Reshaping an antibody Fv against Peptidase E

The target was Peptidase E from Bacillales: MESFVLEKDILYVGGGNTKNLLALWKEWGLDSILRKAWEEGVILAGLSAGAICWFEQGVTDSYGDGLEPINCLGFLKGSNCPHYDGETERRPAYHKLMETNKLHSGIALDDGVAIHYKEKEIHKIVSSRPNAKAYSVSLEKGITERELHAEYLGSE

The starting heavy and light chains, each numbered sequentially, were: VH: QVQLVQSGAEVKKPGASVKVSCKASGYNLKYYIINWVRQAPGQGLEWMGWIYALDNLKNYAQKVQGRVTMTADTSTSTAYMDLRSLRSDDTAVYYCARFGYDEPGVIKDVWGQGTTVTVSS VL: DIVMTQTPLSLSVTPGQPASISCKSSQSVLRSSGHSQLYWYLQKPGQPPQLLIYKNHFRASGVPDRFSGSGSGTDFTLKISRVEAEDVGIYYCMQSGKTLYTFGQGTKVEIK

Structure prediction before any mutation:
């Protein structure tokens, strides 16, 4: 398994149940292998659950009875909340979990938004939808959202 | 005790407006979505829209788009639904509700008692 | 909008007998977590709706175990294993799969 992963140039992780994904990875030691791959220059990419997993924490509906925090691999600092404009409950839950100190500050993504990190820094943000955005969300004396510029890749 | 308490019944003429209030008691609505649902006499439930008070985010059902405005005041923990250009088929009981299925743990829905709005010529 | 279609629209049941209500959505309400954003409500006469089943599988607090939900994605069923007198009312399915929510038309359940 380790040699197979380390031979790749790019590893893409799809959506799914974030809790199950991370549990399986920890059981098989894949979490350590993925960190080694990342440090050796393998590109790590993902969608939804597969994007959340690279951060310290994420917002997941994996448990069935609501949106909850989940600890992830911690390659990227902070938390991540996907589906920010596509699933009504995401934004309120992210704010509430952050306000109650159950999540670190982090990055929220509308559907269709992708962030490219180089090392640990944001390099570029792009969108497949003209009004889709990314946000830096932090807790100061209250919740603060700062829109991050996303370049729309379409014609409109 | 967590409750949503709505304003009283209204009788209106066609073309008028109505504003229904929904006060959250036992909690502040700051981090919660409030939904508005109406029910005409003898008819089913019709979702009208929701508002998230903190960011003033809202979505409206297509059928009422352009005639409804939903607002909220976190300082008084009160949500409002304003329906304009009333017609006789807007006669209904109007409910506000907090759907609790997105909260960690077992949290039941909270529904207001309903506000009867009668539109008659 | 996702259209929710209930069948039957009216149901007359002998006490103690089972009842079954179908709800079909025009689009999938399944989330990647494996849970469907589908809910069942009972509205008793003169009352606001009350939640029975959330995310298709979970009973709300205080709901008897004779109520259960089944199905996935687009096809859902509420089952009452033994109908009792207090179960009379109108049953609604509702979806919250996206940012616009919709109710089914309702199913009136009566005692025969």
């Amino acid at each position: 398994m380790e040699s197979f992963v380390l031979e790749k140039d790019i590893l893409y992780v799809g959506g799914g149940n974030t809790k199950n994904l991370l549990a399986l990875w920890k059981e098989w030691g894949l979490d350590s292998i993925l960190r080694k791959a990342w440090e050796e220059g393998v590109i790590l990419a993902g969608l939804s659950a597969g994007a959340i997993c690279w951060f310290e924490q994420g917002v997941t509906d994996s448990y069935g009875d609501g949106l909850e925090p989940i600890n992830c691999l911690g390659f990227l600092k902070g938390s991540n909340c996907p589906h920010y404009d596509g699933e009504t409950e995401r934004r309120p839950a992210y704010h509430k979990l952050m306000e109650t100190n159950k999540l670190h500050s982090g990055i929220a993504l509308d559907d269709g938004v992708a962030i490219h990190y180089k090392e640990k820094e944001i390099h570029k943000i792009v969108s497949s939808r003209p009004n889709a955005k990314a946000y830096s969300v932090s807790l100061e004396k209250g919740i603060t959202e700062r829109e991050l510029h996303a370049e729309y890749l379409g014609s409109e | 005790q967590v409750q949503l308490v709505q304003s009283g019944a209204e009788v209106k003429k066609p073309g008028a407006s109505v504003k229904v209030s929904c006060k959250a008691s036992g909690y502040n609505l700051k981090y919660y979505i409030i939904n508005w649902v109406r029910q005409a006499p003898g008819q089913g439930l019709e979702w009208m829209g929701w508002i998230y008070a903190l960011d003033n985010l809202k979505n409206y059902a297509q059928k009422v788009q352009g005639r409804v405005t939903m607002t909220a005041d976190t300082s008084t923990s009160t949500a409002y639904m304003d329906l304009r250009s009333l017609r006789s088929d807007d006669t209904a009981v109007y409910y506000c509700a907090r759907f609790g299925y997105d909260e960690p743990g077992v949290i039941k829905d909270v529904w207001g008692q309903g506000t009867t709005v009668t539109v008659s010529s | 909008d996702i259209v929710m279609t209930q069948t039957p629209l009216s149901l007359s049941v002998t006490p103690g007998q089972p009842a079954s209500i179908s709800c079909k959505s025009s689009q999938s309400v399944l989330r990647s977590s494996g849970h469907s954003q589908l809910y069942w409500y009972l509205q008793k006469p003169g009352q606001p709706p009350q939640l029975l089943i959330y995310k298709n599988h979970f009973r709300a607090s205080g709901v008897p175990d004779r109520f259960s939900g089944s199905g996935s994605g687009t096809d859902f069923t509420l089952k009452i294993s033994r109908v009792e007198a207090e179960d009379v009312g109108i049953y609604y399915c509702m979806q919250s799969g996206k940012t616009l929510y919709t109710f089914g038309q309702g199913t009136k359940v009566e005692i025969k």

Every structure and outcome here came from computation, not from an assay.

The first variant put tyrosine in place of heavy Asp102 and histidine in place of light Ser33. With these swaps, the target was predicted to be held far more weakly. Light Ser33 had hydrogen-bonded to target Asp61 and, through its backbone, target Asn17, while heavy Asp102 had only grazed target Glu89. Either ring may have crowded its site, but no reliable complex emerged to show it. The starting design remained the incumbent, the best so far.

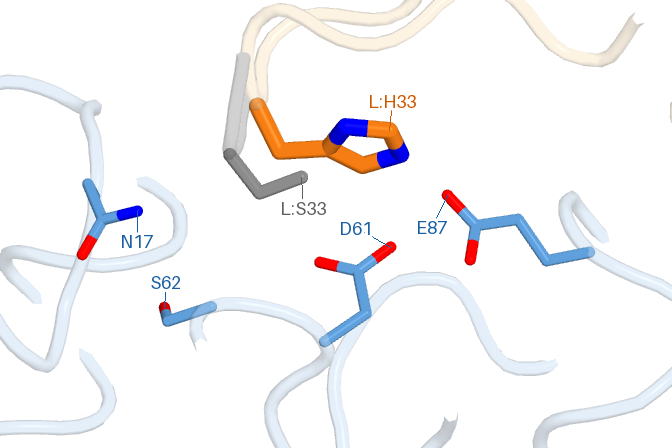
Histidine in place of light Ser33, with the old side chain gray, the new one orange, and target Asn17, Asp61, Ser62 and Glu87 blue. In every panel, a dashed line is a polar contact in that particular model; a bond that most other predictions lack is treated as absent in the text.

Tyrosine in place of heavy Leu54, aspartate in place of heavy Leu57 and threonine in place of heavy Asp102 made predicted binding far worse. The leucines had rested against target His95 and Arg91, respectively. Aspartate beside arginine can look attractive, yet it may have cost useful nonpolar contact. The variant could not be placed with confidence, so this remained conjecture.

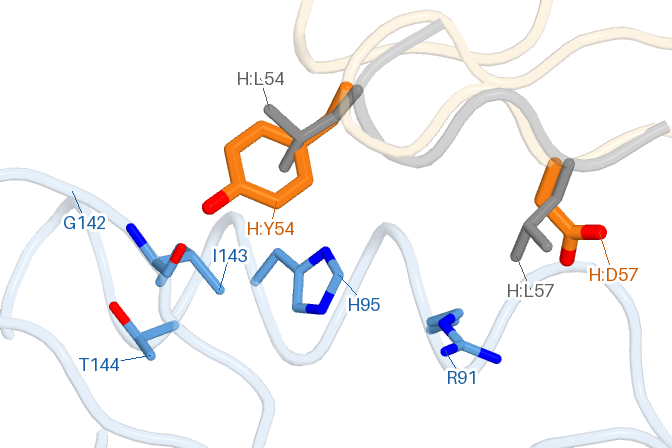
Tyrosine in place of heavy Leu54 and aspartate in place of heavy Leu57, overlaid on the earlier pose near target Arg91, His95 and Ile143.

Leucine in place of both heavy Tyr32 and heavy Trp50, with asparagine in place of light Arg31, lowered computed affinity sharply. The aromatics had contacted target Lys96 and Thr88, and the arginine had formed salt bridges with target Glu87 and Glu89. The shorter replacements perhaps fell short of these partners, though their arrangement was uncertain.

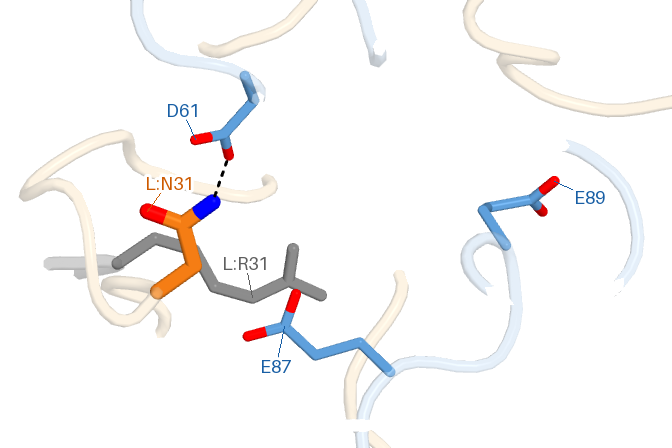
Asparagine in place of light Arg31, beside target Asp61, Glu87 and Glu89.

With leucine in place of heavy Ile33 and phenylalanine in place of light Arg31, the expected hold on the target was far weaker. The isoleucine had fitted against target Thr88 and Pro92. No dependable structure resulted, but phenylalanine, which cannot donate a side-chain hydrogen bond, seemed a poor partner for the target's glutamates.

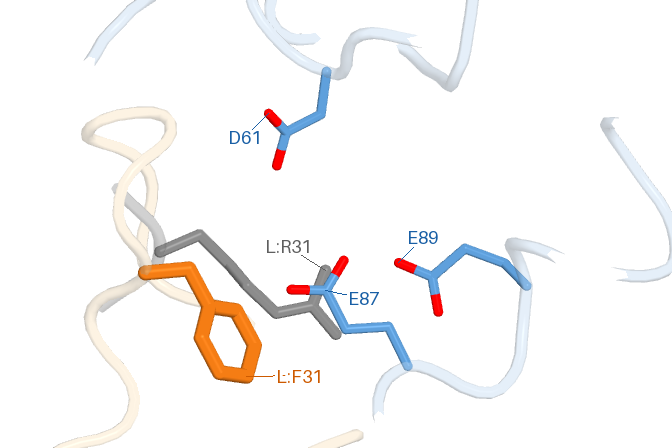
Phenylalanine in place of light Arg31, overlaid on the earlier pose near target Asp61, Glu87 and Glu89.

The next variant had asparagine in place of heavy Tyr32, alanine in place of heavy Pro104, phenylalanine in place of light Tyr54 and histidine in place of light Tyr101. It was predicted to bind worse. The first three positions lost their contacts with target Lys96, Glu68 and Asp65, respectively, and the histidine only brushed target Thr88. New contacts elsewhere, with target Glu89 and His83, apparently did not compensate.

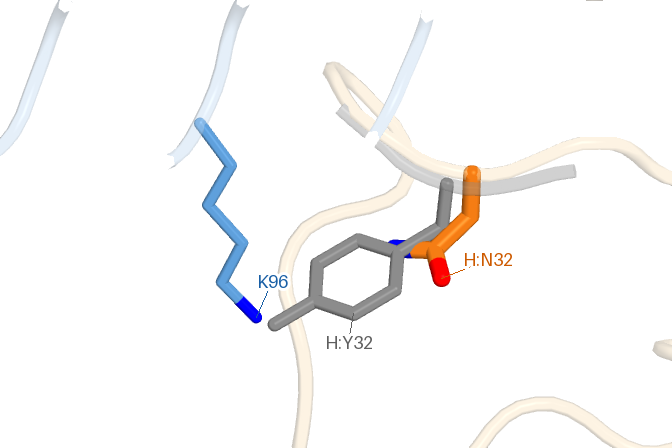
Asparagine in place of heavy Tyr32, beside target Lys96.

Phenylalanine in place of heavy Tyr31 and tyrosine in place of heavy Ile107 raised modelled affinity, and this variant became the incumbent. The phenylalanine still lay against target His95, Lys96 and Glu99, suggesting that the ring mattered more than the lost hydrogen bond to Glu99. Heavy position 107 made no lasting target contact before or after, but nearby heavy Gly105 gained a hydrogen bond with target Asp65, backbone to backbone. Neither swap could be credited alone.

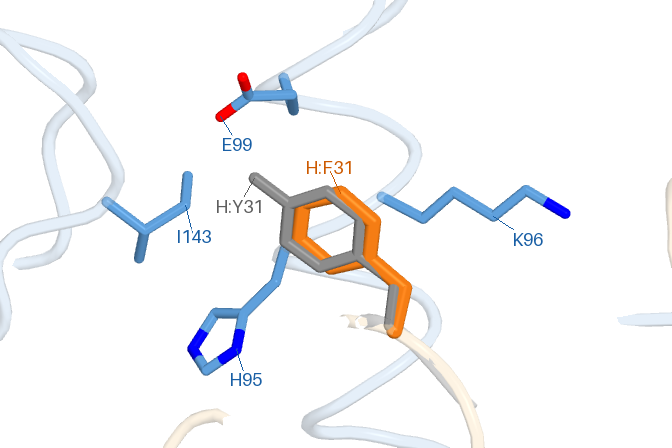
Phenylalanine in place of heavy Tyr31, beside target His95, Lys96, Glu99 and Ile143.

Next came tyrosine in place of heavy Leu54, asparagine in place of heavy Asp55, histidine in place of light Arg31 and leucine in place of light Ser32. The target was predicted to be held more tightly, and all four passed into the incumbent. In a shifted pose, heavy Tyr54 lay against target Ile143 and hydrogen-bonded to its backbone. Heavy Asn55 gave up a salt bridge with target Arg91 but removed a negative charge near target Glu145.

Light His31 traded arginine's salt bridges for hydrogen bonds to target Glu87 and Asp111, while fitting against target His83 and Gly86. Light Leu32 leaned on target Asp111, where serine had made only glancing contacts. Closer fit and less repulsion may together have outweighed the lost charge pairs.

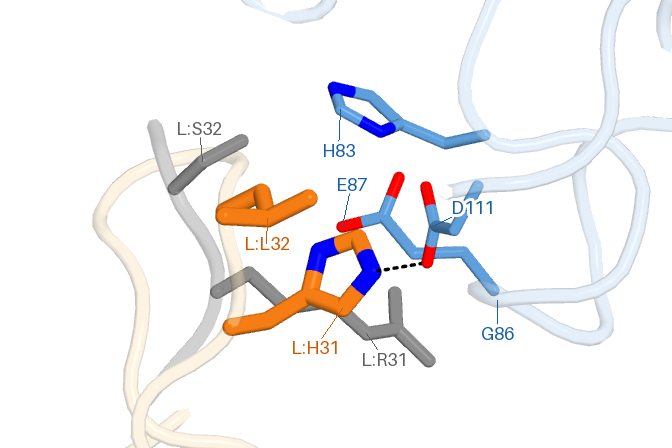
Histidine in place of light Arg31 and leucine in place of light Ser32, with the old binder overlaid on the new pose near target His83, Gly86, Glu87 and Asp111.

Leucine in place of heavy Tyr54 and asparagine in place of light His35 left predicted binding about the same, so the incumbent stayed. The leucine contacted target His95 and Ile143 without the hydrogen bond. The asparagine bonded to target Asp61 and Glu87, where histidine had scarcely reached Asp61. Loss and gain may have cancelled.

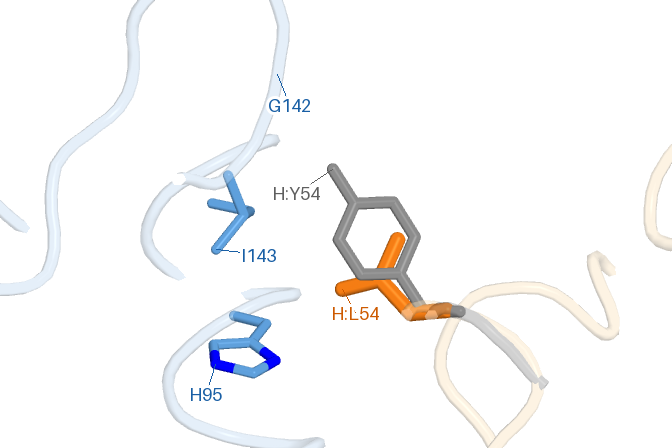
Leucine in place of heavy Tyr54, beside target His95, Gly142 and Ile143.

Glutamate in place of heavy Tyr52, isoleucine in place of heavy Tyr54 and tyrosine in place of light Gln37 lowered computed affinity greatly, leaving no trustworthy pose. The old side chains had hydrogen-bonded to target His95 and the backbones of target Ile143 and Gly86, respectively. Heavy Tyr52 had also covered target Pro92, a job probably ill suited to a carboxylate.

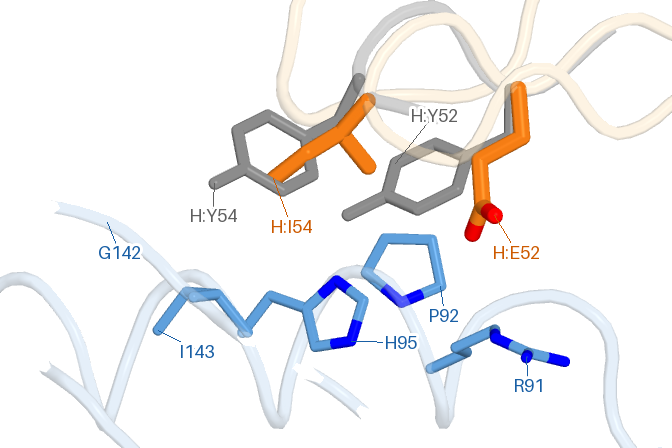
Glutamate in place of heavy Tyr52 and isoleucine in place of heavy Tyr54, overlaid on the earlier pose near target Pro92, His95 and Ile143.

With tryptophan in place of heavy Tyr32, methionine in place of heavy Tyr52 and phenylalanine in place of heavy Tyr54, the predicted hold was much weaker. The tyrosines had hydrogen-bonded to target Lys96, His95 and Ile143. The new geometry was unresolved, but hydrophobic bulk apparently could not stand in for all three.

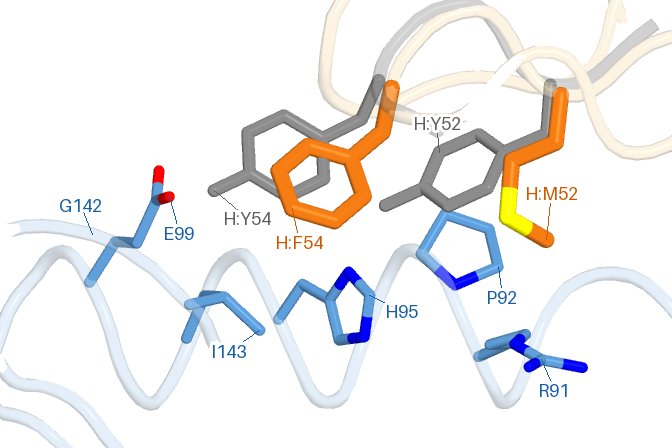
Methionine in place of heavy Tyr52 and phenylalanine in place of heavy Tyr54, beside target Pro92, His95 and Ile143.

Phenylalanine in place of both heavy Tyr32 and heavy Tyr54, asparagine in place of heavy Tyr101 and lysine in place of light Leu32 made modelled binding worse. The phenylalanines lost the hydrogen bonds to target Lys96 and Ile143. Heavy Tyr101 had lain across target Asp65 and Gly66 and bonded to the latter's backbone, whereas asparagine kept only contact with Gly66. The lysine, despite its complementary charge, merely skimmed target Asp111.

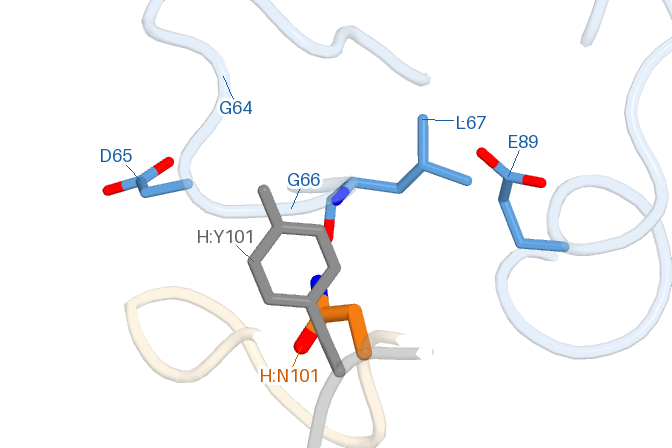
Asparagine in place of heavy Tyr101, beside target Gly64, Asp65, Gly66 and Leu67.

Leucine in place of light Gly97 and histidine in place of light Lys98 kept predicted affinity essentially unchanged, and the incumbent stood. Neither old residue had steadily engaged the target, nor did the leucine. The histidine reached target Asp111 and hydrogen-bonded to it, but light Gln37 lost its bond to target Gly86, perhaps offsetting the gain.

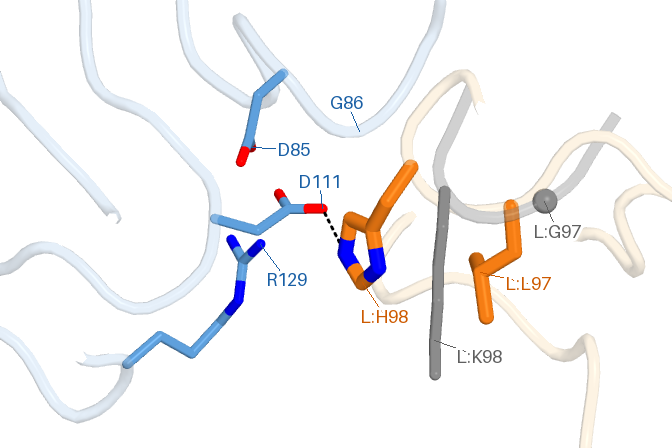
Histidine in place of light Lys98 and leucine in place of light Gly97, beside target Asp85, Gly86, Asp111 and Arg129.

Another variant carried methionine in place of heavy Trp50, phenylalanine in place of heavy Tyr52, arginine in place of heavy Tyr101 and phenylalanine in place of light Tyr101. The target was expected to be held far more weakly. The tryptophan had made little contact, but the tyrosines had hydrogen-bonded to target His95, Gly66 and Thr88. Removing their hydroxyls was a plausible cause, with no reliable complex to confirm it.

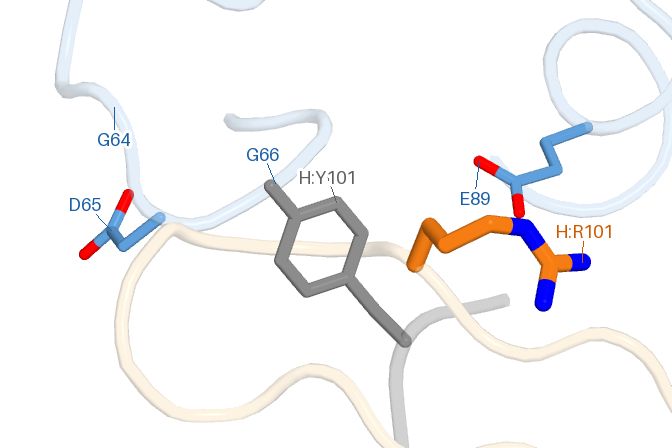
Arginine in place of heavy Tyr101, overlaid on the earlier pose near target Gly64, Asp65, Gly66 and Glu89.

Tyrosine in place of heavy Glu103 and alanine in place of light Thr99 made no clear difference to computed binding and were not kept. Unlike the glutamate, the tyrosine settled against target Pro92, Ala93 and Lys96. However, the alanine loosened contact with target Thr88, and hydrogen bonds to the backbones of target Asp65 and Gly66 disappeared, possibly evening the balance.

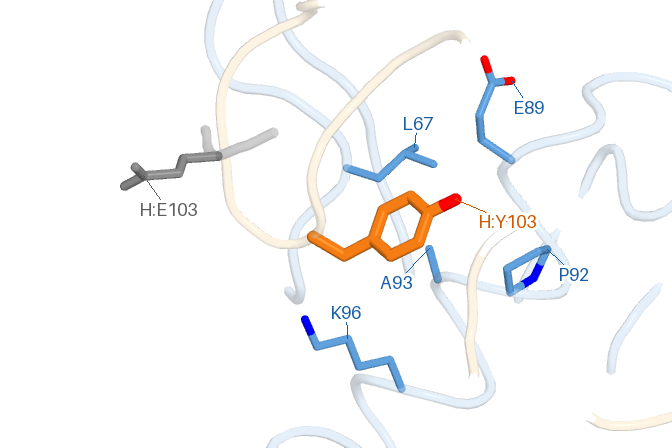
Tyrosine in place of heavy Glu103, with the old binder overlaid on the new pose near target Pro92, Ala93 and Lys96.

Asparagine in place of light Phe58, histidine in place of light Lys98 and glycine in place of light Thr99 raised predicted affinity, giving a new incumbent. The histidine again bonded to target Asp111 and now also nestled against target Asp85 and Gly86, while light Gln37 kept its bond. The glycine surrendered most contact with target Thr88 but may have let the loop settle. Light position 58 had no steady contact either way, so contacts did not explain its role.

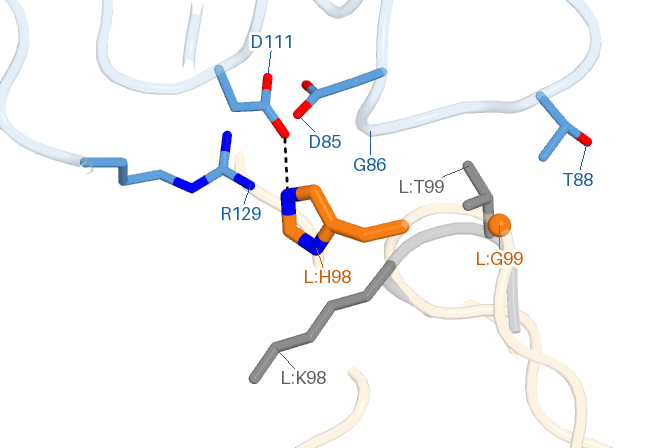
Histidine in place of light Lys98 and glycine in place of light Thr99, beside target Asp85, Gly86, Thr88 and Asp111.

That variant was the best overall, with a confidently modelled interface and far better predicted binding than the start. It carried heavy Phe31, Tyr54, Asn55 and Tyr107, and light His31, Leu32, Asn58, His98 and Gly99: VH: QVQLVQSGAEVKKPGASVKVSCKASGYNLKFYIINWVRQAPGQGLEWMGWIYAYNNLKNYAQKVQGRVTMTADTSTSTAYMDLRSLRSDDTAVYYCARFGYDEPGVYKDVWGQGTTVTVSS VL: DIVMTQTPLSLSVTPGQPASISCKSSQSVLHLSGHSQLYWYLQKPGQPPQLLIYKNHNRASGVPDRFSGSGSGTDFTLKISRVEAEDVGIYYCMQSGHGLYTFGQGTKVEIK

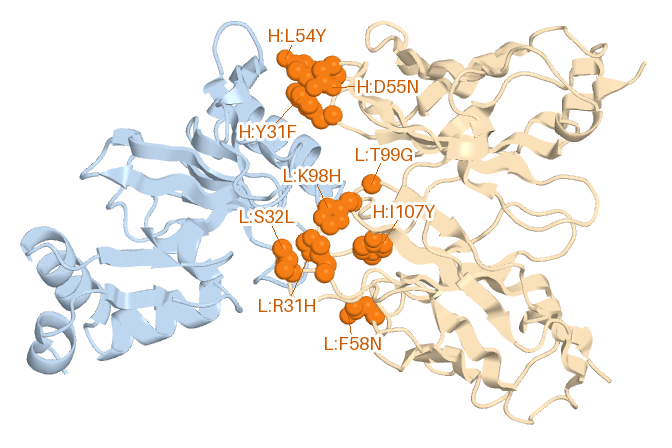
The final complex, with the target pale blue, the binder pale orange and side chains that differ from the start as orange spheres.

On the heavy chain, the predictions favored aromatics: Phe31, Tyr32 and Tyr52 along the target helix bearing His95 and Lys96, Tyr54 at target Ile143, and Tyr101 at target Asp65 and Gly66. A plain ring sufficed at heavy position 31, while those tyrosines all made hydrogen bonds. Heavy Ile33, Trp50 and Leu57 supplied nonpolar contact around target Thr88, Arg91 and Pro92.

On the light chain, they favored close-fitting hydrogen-bond partners for the target's acidic loops: His31 and His98, supported by Leu32, at target Asp111, Ser33 at target Glu87, Gln37 at target Gly86, and Tyr101 at target Thr88. They disfavored combinations that removed several hydrogen-bonding tyrosines, enlarged light Ser33, put an acid at heavy position 57 or made light position 31 nonpolar. Because the swaps always came in groups, each single-position preference remained an inference.